# Reading an Antibody Interface, One Change at a Time

The target is an XRE family transcriptional regulator from Macrococcus, possibly one domain of the full protein. The binder is an antibody Fv, with a heavy and a light variable domain.

Target sequence: MTDKDIVQAIKWHRENKEIKSQDVAEMLGHIPSKYSKIERGEQVITGLELVKIAEYFGMTVEELVRVPSRKR

Starting binder sequence: VH: QVQLQESGPGLVKPSETLSLTCTVSGSSLSSLDIHWVRQPPGKGLEGLGVIFESGKTKYNSALMSRVTISKDNSKSQVSLKMSSLTAADTAVYYCARSRHPRGMDVWGQGTTVTVSS VL: DIQMTQSPSSLSASLGDRVTISCSASQGISRHLNWYQQKPDGTVKLLIYYASKLQSGVPSRFSGSGSGTDYTLTISSLQPEDIATYYCQQGLRHPFTFGGGTKLEIK

Predicted complex (target, then binder):
Amino acid sequence: MTDKDIVQAIKWHRENKEIKSQDVAEMLGHIPSKYSKIERGEQVITGLELVKIAEYFGMTVEELVRVPSRKR
Amino acid sequence: QVQLQESGPGLVKPSETLSLTCTVSGSSLSSLDIHWVRQPPGKGLEGLGVIFESGKTKYNSALMSRVTISKDNSKSQVSLKMSSLTAADTAVYYCARSRHPRGMDVWGQGTTVTVSS
Amino acid sequence: DIQMTQSPSSLSASLGDRVTISCSASQGISRHLNWYQQKPDGTVKLLIYYASKLQSGVPSRFSGSGSGTDYTLTISSLQPEDIATYYCQQGLRHPFTFGGGTKLEIK
């Protein structure tokens, strides 16, 4: 699992929940451009940011870092 | 800044279709998520559904067979249609803008709809 | 849909009292809990978002707390203008759902 895999999964869950990237940025205390770079893999996501995003999405970190399989 | 105004008929008959409009000003509708919320007399607030900036919708599961929310970005208007009206649909109807995680931070004044023969 | 249970349904208190209103969700909502004030004329405004964050322009006597399924709104010193009905609402999963409301009156 790479950093890109993780942020791609975050983006997938964010879009699936209809959450705007600017709202995640605000929650984290970032300007919108900083969060956009994190989601594109251009800046490193911290462990604290990952935990906060998981909580914000109502998910565990394990769930957040994986795109759901087609079958349950 | 962002302002919302509901409009529509005050009196409608049972079995007819309610048609309400929320007019948005002070921001582009294409960047907003807009909810419809109603309140029957003496009762609490009930969410009916949302239309996202993308145009996708989600509805209250108890009402989804009767409710349609749509929008016209060029007119800055969000529409609510509700079919098969009964007296239980008498309420004040509000539109509201939401932003995650801030909830519904801008509300219209509400418009009263009475369903009566 | 996530069910929201609010208590009490009505409350009477004296000016200057500390008032608390409870809200519980049928499943965990990870602090995606908002509080609204509806004045007697029907106007609705957001007070608290994300369980504990104060909306701009809202007096600091209002505060929120909680996690998981259980949340509270507190008014530290009740003022005459706080006569209203208060609603909690989960903001985690669409459709967003409201509690049944708490009608607050001043003795």
């Amino acid at each position: 699992m790479t950093d890109k895999d993780i942020v791609q999964a975050i983006k997938w869950h964010r879009e699936n929940k209809e959450i705007k990237s600017q709202d995640v940025a605000e929650m984290l205390g970032h300007i919108p451009s900083k969060y956009s770079k994190i989601e594109r893999g251009e800046q490193v996501i911290t462990g604290l940011e990952l935990v906060k995003i998981a909580e914000y999405f109502g998910m565990t970190v394990e769930e957040l870092v994986r795109v759901p399989s087609r079958k349950r | 800044q962002v302002q919302l105004q509901e409009s529509g008929p005050g009196l409608v008959k049972p079995s007819e279709t309610l048609s309400l409009t929320c007019t948005v000003s002070g921001s582009s509708l294409s960047s907003l998520d807009i909810h419809w919320v109603r309140q029957p007399p003496g009762k609490g607030l009930e969410g009916l559904g949302v239309i996202f900036e993308s145009g996708k919708t989600k509805y209250n599961s108890a009402l989804m067979s009767r409710v349609t929310i749509s929008k016209d970005n060029s007119k800055s208007q969000v529409s609510l249609k509700m079919s098969s009206l009964t007296a239980a649909d008498t309420a004040v109807y509000y539109c509201a803008r939401s932003r995650h995680p801030r909830g519904m931070d801008v509300w219209g004044q509400g418009t009263t709809v009475t369903v009566s023969s | 849909d996530i069910q929201m249970t609010q208590s009490p349904s009505s409350l009477s208190a004296s000016l200057g009292d500390r008032v608390t209103i409870s809200c519980s969700a049928s499943q965990g909502i990870s602090r995606h809990l908002n509080w609204y004030q509806q004045k007697p004329d029907g106007t609705v405004k957001l007070l608290i978002y994300y369980a504990s964050k104060l909306q701009s322009g809202v007096p600091s006597r209002f505060s929120g707390s909680g996690s998981g399924t259980d949340y509270t709104l507190t008014i530290s010193s009740l003022q005459p203008e706080d006569i209203a009905t208060y609603y909690c609402q989960q903001g985690l999963r669409h459709p967003f759902t409201f509690g049944g409301g708490t009608k607050l009156e001043i003795k």

Both the structures and the binding outcomes here are computed from modelled interfaces; nothing has been measured. Residues are numbered sequentially along each chain shown, not by an antibody scheme.

## The site

The binder faces helices and loops of the target that are rich in charge. Target Glu18, Asp23, Glu26, Glu55 and Glu63 are acidic, while Lys17 and Lys20 are basic. Among them lie Ile19, Tyr56 and the small Gly58.

In the starting model, heavy Asp33 forms a salt bridge with target Lys20, heavy Lys56 with Glu18, heavy Arg102 with Glu26, and light Arg31 with Glu55. Heavy Phe52 rests on Glu18 and heavy Glu53 on Lys20. Heavy His100 and light His32 both meet Tyr56, and light Leu92 covers Gly58. Light Arg93 sits near Lys17, an unfavorable pairing of like charges.

Each mutant below is compared with the parent sequence, meaning the best design so far.

## Light Ser30Tyr

Light Ser30, in the first light-chain loop, only grazes target Glu55 and Gly58. The change puts a large aromatic ring there. Does the Ser30Tyr mutant outperform the parent sequence at binding?

No, the two are predicted to perform about alike, and the parent sequence stays. Tyr30 now rests on Gly58. Elsewhere, heavy Arg99 gains salt bridges with Asp23 and Glu26, while heavy His100 loses its backbone hydrogen bond to Asp23. Perhaps glycine, having no side chain, gives the ring little to hold.

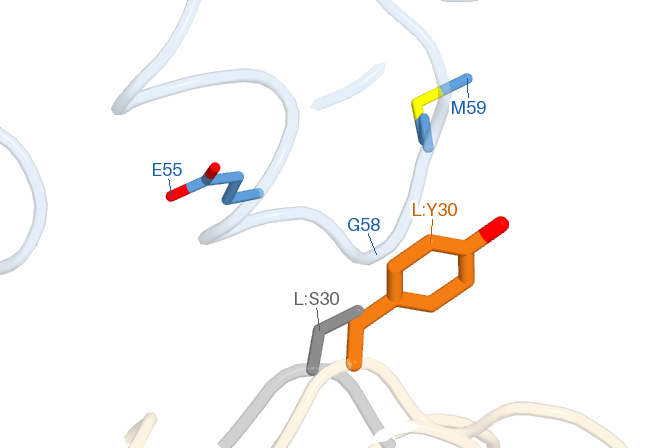
Light Ser30Tyr near target Glu55, Gly58 and Met59, with the old side chain gray, the new one orange and the target's residues blue. In every panel, a dashed line is a polar contact in that particular model; the text counts only contacts that most of the models share.

## Heavy Phe52Trp, heavy Glu53Pro and light Ser30Lys

In the second heavy-chain loop, Phe52 rests on target Glu18 and Glu53 on Lys20. Light Ser30 still makes only slight contact with Glu55 and Gly58. What is the expected affinity change for the triple mutant?

A decrease is predicted, so none of the three changes is kept. The model gives no reliable placement for this mutant, so its new contacts cannot be read. One likely cost is that proline has no charge to offer Lys20, but the three changes are not separated.

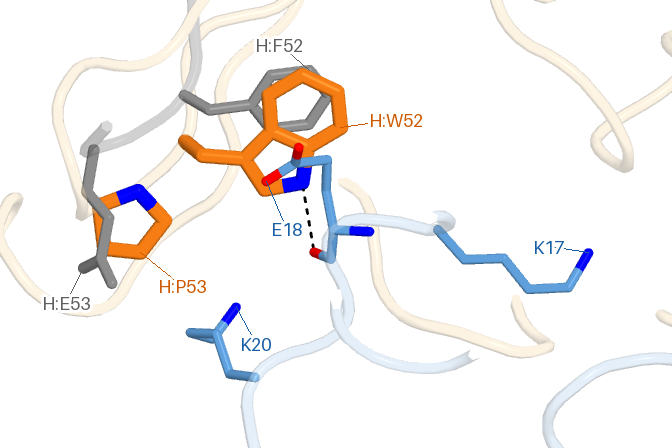
Heavy Phe52Trp and Glu53Pro near target Lys17, Glu18 and Lys20.

## Heavy His100Leu, light His32Met and light Leu92Val

Heavy His100, in the third heavy-chain loop, touches target Ile19, Asp23 and Tyr56, and its backbone hydrogen bonds to Asp23 and Tyr56. The side chain of light His32 hydrogen bonds to the backbone of Tyr56, and light Leu92 covers Gly58. Could these changes together cost the binder some of its grip on the target?

Yes, the grip is predicted to loosen, and the parent sequence stands. Again the modelled pose is too uncertain to show what replaces the old contacts. The mutant gives up two polar histidines for greasy side chains, which may suit this mixed surface poorly, though no single change can be blamed.

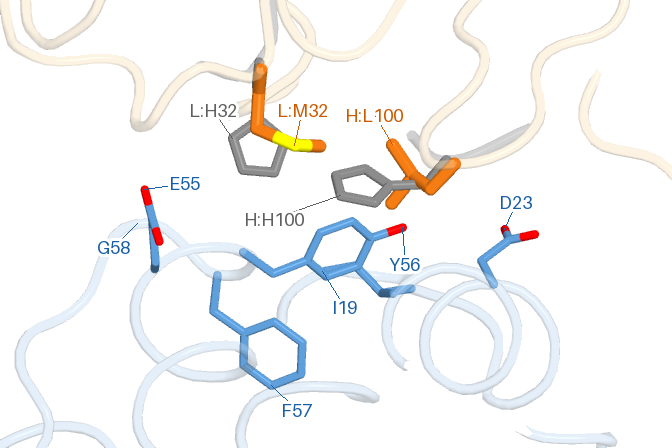
Heavy His100Leu and light His32Met, laid onto the earlier design's pose, near target Ile19, Asp23, Glu55, Tyr56, Phe57 and Gly58.

## Heavy His100Asn

Here heavy His100, with the contacts just described, changes alone to a smaller polar residue. If Asn100 went into the binder, would the complex with the target be more or less stable?

More stable, by prediction, and Asn100 joins the parent sequence. The contacts do not explain it: Asn100 keeps the backbone hydrogen bond to Tyr56, but the one to Asp23 and the broader side-chain contact disappear.

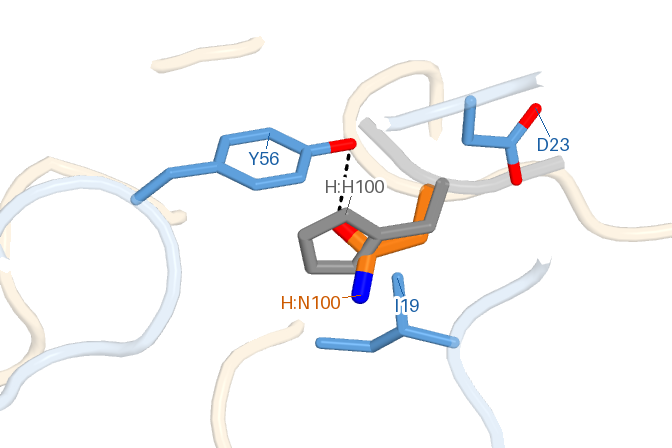
Heavy His100Asn near target Ile19, Asp23 and Tyr56.

## Light Ser30Ile and light Tyr50Phe

Light Ser30 lightly touches target Glu55 and Gly58, and light Tyr50, in the second light-chain loop, lightly touches Tyr56. Both changes make the surface less polar. Claim: this double mutant is a better binder than the parent sequence. Agree or disagree?

Disagree; it is predicted to bind far worse, and both changes are dropped. No dependable pose emerges, so the contacts cannot say why, or which change matters more.

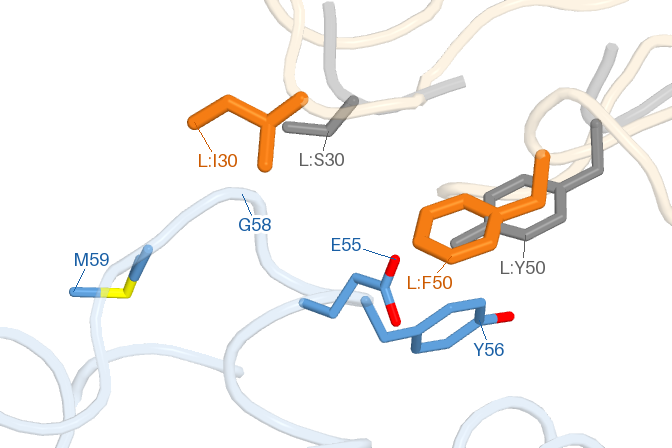
Light Ser30Ile and Tyr50Phe near target Glu55, Tyr56, Gly58 and Met59.

## Heavy Pro101Ala

Heavy Pro101, beside Asn100, has only a slight contact with target Tyr56. If it became alanine, would binding to the target suffer?

No, binding is predicted to improve, and Ala101 is carried forward. It now sits against Asp23 and forms a backbone hydrogen bond to it. The likely reason is that alanine leaves the backbone freer to hydrogen bond than proline does.

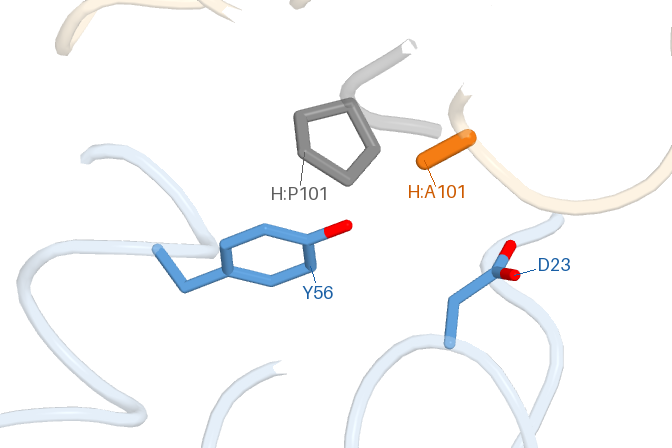
Heavy Pro101Ala near target Asp23 and Tyr56.

## Heavy Ser54Tyr and light Ser30His

Heavy Ser54 just reaches target Glu18, and light Ser30 just reaches Glu55 and Gly58. Both small serines give way to larger side chains. Does the double mutant outperform the parent sequence?

No, it is predicted to underperform by a wide margin, and both serines stay. The mutant's pose is unreliable. Added bulk may crowd one or both places, but the pair does not show which.

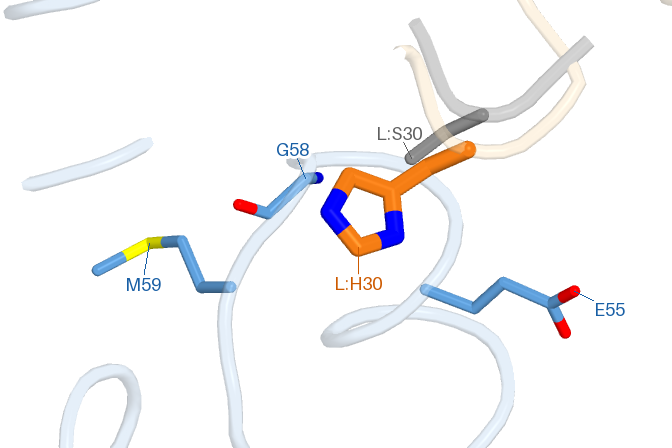
Light Ser30His near target Glu55, Gly58 and Met59.

## Heavy Ala101Lys

Heavy Ala101 holds target Asp23 through contact and a backbone hydrogen bond. Lysine brings a positive charge close to that acid. What is the expected affinity change?

A decrease is predicted, so Ala101 remains. Lys101 keeps the backbone hydrogen bond, but its side chain lies against Ile19 and Tyr56 and forms no salt bridge with Asp23. A charge resting there without a partner is a plausible cost.

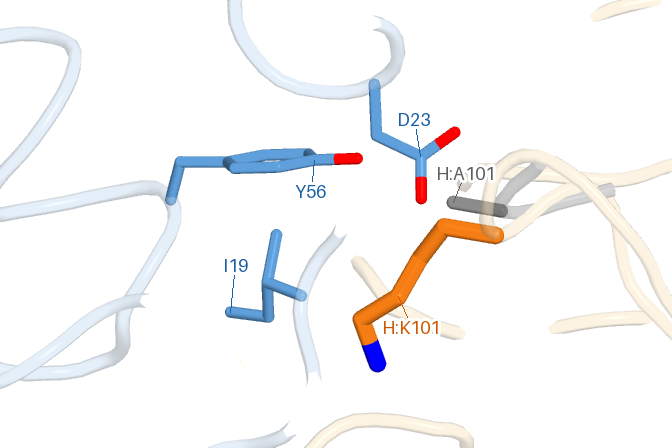
Heavy Ala101Lys near target Ile19, Asp23 and Tyr56.

## Heavy Arg102Glu

Heavy Arg102, next along the same loop, forms a salt bridge with target Glu26. The change reverses its charge. Could it cost the binder some of its grip?

Yes, the grip is predicted to loosen, and Arg102 is retained. Glu102 now sits near Glu26, so an attraction has probably become a repulsion.

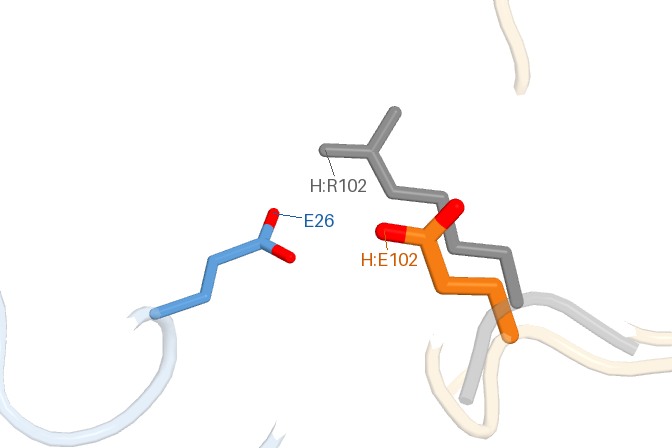
Heavy Arg102Glu near target Glu26.

## Heavy Lys56Arg and light Tyr50Phe

Heavy Lys56 forms a salt bridge with target Glu18, and light Tyr50 rests on Tyr56. Arginine preserves the positive charge; phenylalanine preserves the ring but loses the hydroxyl. Would the complex be more or less stable with both changes?

More stable, by prediction, and both enter the parent sequence. Yet Arg56 keeps the same salt bridge and Phe50 the same neighbor, so the contacts do not explain the gain, nor can it be assigned to either change.

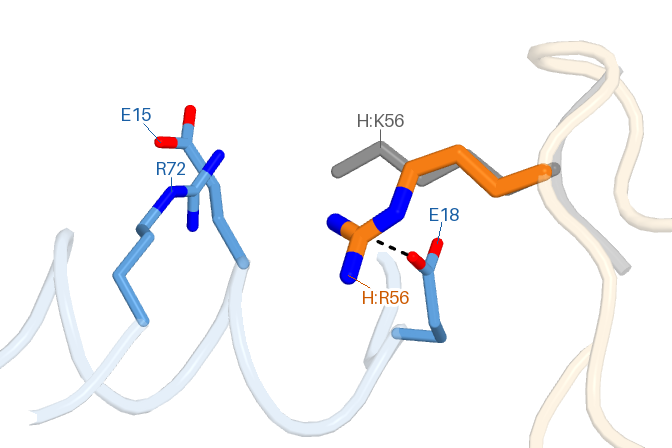
Heavy Lys56Arg near target Glu15, Glu18 and Arg72.

## Heavy Asn100His, heavy Ala101Pro and light Ser30Ile

Two of these changes restore starting residues in the heavy chain. Asn100 now lightly touches target Gln22 and Asp23, Ala101 hydrogen bonds to Asp23 through its backbone, and the side chain of light Ser30 hydrogen bonds to the backbone of Glu55. Claim: the triple mutant is a better binder than the parent sequence. Agree or disagree?

Disagree; it is predicted to bind far worse, and all three changes are discarded. Its pose cannot be trusted. Returning proline to position 101 may again restrict the backbone, but the combination proves nothing about that change alone.

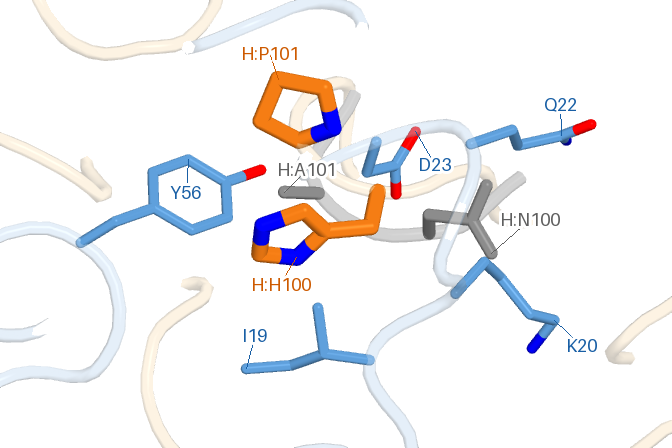
Heavy Asn100His and Ala101Pro, laid onto the earlier design's pose, near target Ile19, Lys20, Gln22, Asp23 and Tyr56.

## Heavy Asn100His, light Ser30Ile and light Leu92Asn

His100 and Ile30 return, this time with Ala101 left in place and light Leu92, which covers target Gly58, changed to asparagine. Asn100 and Ser30 start from the contacts just given. If all three changes were made, would binding suffer?

No, binding is predicted to improve, and all three are carried forward. The binder shifts its pose. His100 meets Ile19 and Tyr56, and its side chain hydrogen bonds to the backbone of Tyr56. Ile30 lies against Glu55, Gly58 and Met59, while Asn92 still covers Gly58.

Heavy Ser54 gains a hydrogen bond to Glu18, heavy Arg56 one to the backbone of Asn16, and heavy Ala101 a contact with Tyr56. In exchange, Ala101 loses its backbone hydrogen bond to Asp23, light Phe50 its contact with Tyr56, and light Arg93 its hydrogen bond to the backbone of Phe57. Nonpolar contact between Ile30 and Met59 may help, but the gain belongs to the set.

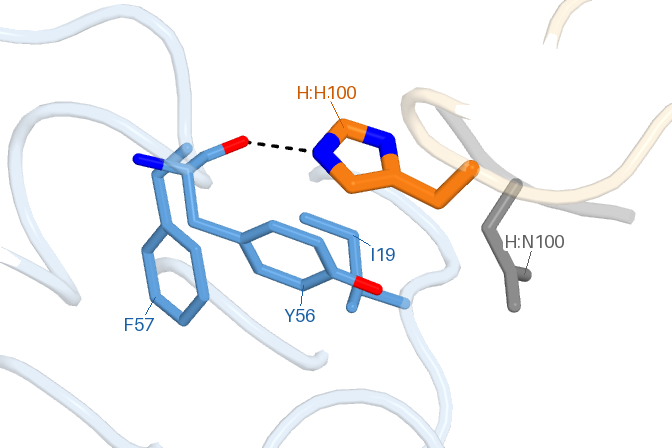
Heavy Asn100His, with the old binder laid onto the new pose, near target Ile19, Tyr56 and Phe57.

## Heavy Ser31Asp and heavy His100Phe

Heavy Ser31, in the first heavy-chain loop, slightly touches target Lys20. His100 has the contacts just gained. The mutant adds a negative charge near Lys20 and swaps histidine for a nonpolar ring. Does it outperform the parent sequence?

No, it is predicted to underperform badly, and neither change is kept. Without a reliable pose, the contacts do not settle which change does the harm.

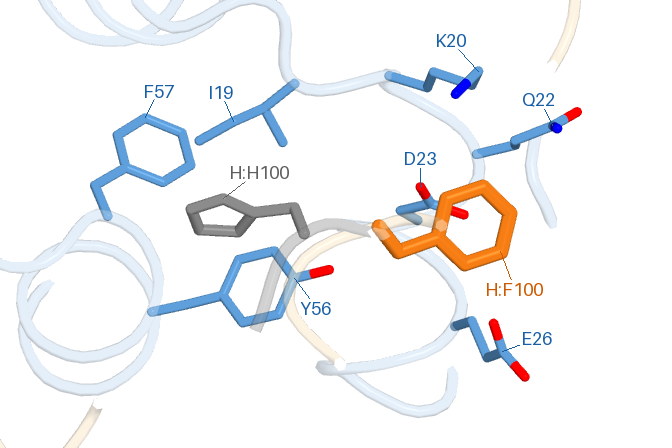
Heavy His100Phe, laid onto the earlier design's pose, near target Ile19, Lys20, Gln22, Asp23, Glu26, Tyr56 and Phe57.

## Heavy His100Phe

Now the histidine that touches target Ile19 and Tyr56, and hydrogen bonds to the backbone of Tyr56, changes alone. What is the expected affinity change?

A large decrease is predicted, and His100 stays. Phe100 still touches Ile19 and Tyr56 and adds Phe57, but it loses the hydrogen bond. Heavy Arg56 also loses its hydrogen bond to the backbone of Asn16, and light His32 its contact with Gly58. Here, it seems, a ring without polarity is not enough.

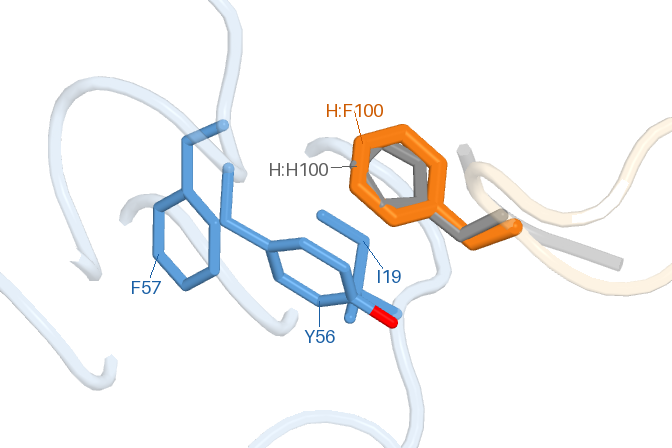
Heavy His100Phe near target Ile19, Tyr56 and Phe57.

## Heavy Asp105Tyr

Heavy Asp105, late in the third heavy-chain loop, has no steady contact with the target. Could changing it to tyrosine cost the binder some of its grip?

No, the grip is predicted to tighten, and Tyr105 is adopted. It makes no steady target contact either. The only new feature is heavy Arg56 near target Arg72, a pairing of like charges that should not help, so the contacts leave the gain unexplained.

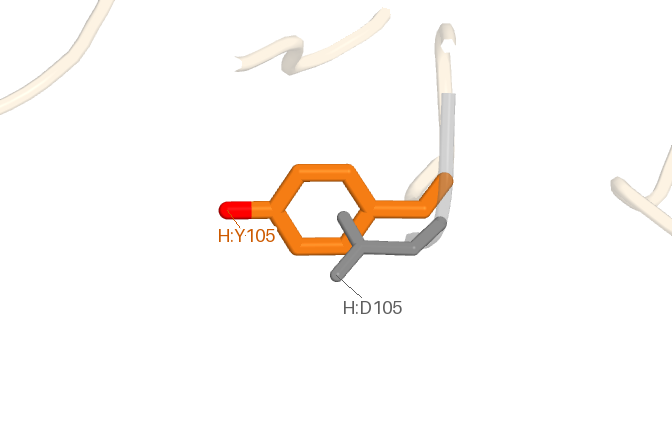
Heavy Asp105Tyr, with no target residue close enough to be drawn.

## The final design

The last parent sequence is the overall best, predicted to bind far better than the starting binder. It carries heavy Lys56Arg, Pro101Ala and Asp105Tyr, with light Ser30Ile, Tyr50Phe and Leu92Asn; heavy position 100 is histidine again.

Final binder sequence: VH: QVQLQESGPGLVKPSETLSLTCTVSGSSLSSLDIHWVRQPPGKGLEGLGVIFESGRTKYNSALMSRVTISKDNSKSQVSLKMSSLTAADTAVYYCARSRHARGMYVWGQGTTVTVSS VL: DIQMTQSPSSLSASLGDRVTISCSASQGIIRHLNWYQQKPDGTVKLLIYFASKLQSGVPSRFSGSGSGTDYTLTISSLQPEDIATYYCQQGNRHPFTFGGGTKLEIK

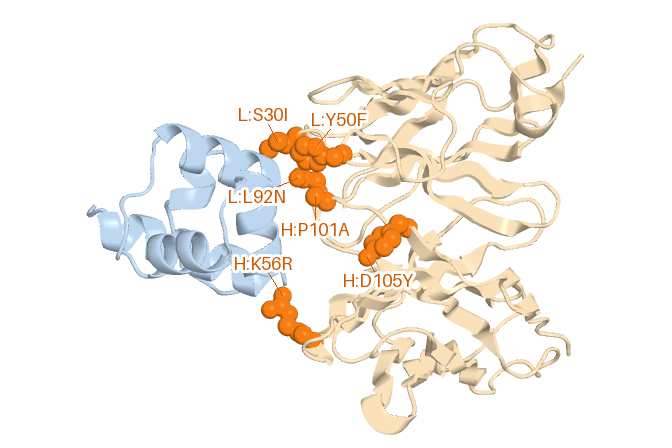
The whole final complex, with the target pale blue, the binder pale orange and the side chains that differ from the start shown as orange spheres.

## What this target wants from a binder

The predictions favor charges matched to the target's own. In the final model, heavy Asp33 and Glu53 pair with target Lys20, heavy Arg56 with Glu18, heavy Arg99 with Asp23, and light Arg93 with Glu63. At heavy 102, a negative charge facing Glu26 is best avoided.

Around Tyr56, they favor side chains that combine contact with polarity. Light His32 hydrogen bonds to the backbone of Glu55, Tyr56 and Gly58, and heavy His100 to that of Tyr56. Position 100 depends on its surroundings: asparagine beats histidine in the starting design, histidine returns in a successful set, and phenylalanine fails clearly in the final setting. Heavy 101 favors small alanine over proline or lysine.

Light Ile30 suits the patch of Glu55, Gly58 and Met59 in the final setting, though isoleucine also appears in two failed combinations, so its value seems to depend on its partners. Light Asn92 and Phe50 are acceptable there, but their separate effects are unknown. The larger residues tried at heavy 52 and 54 appear only in losing combinations, which is a reason for caution, not a rule. Heavy Tyr105 is favored without a visible cause, a reminder that contacts do not account for every predicted gain.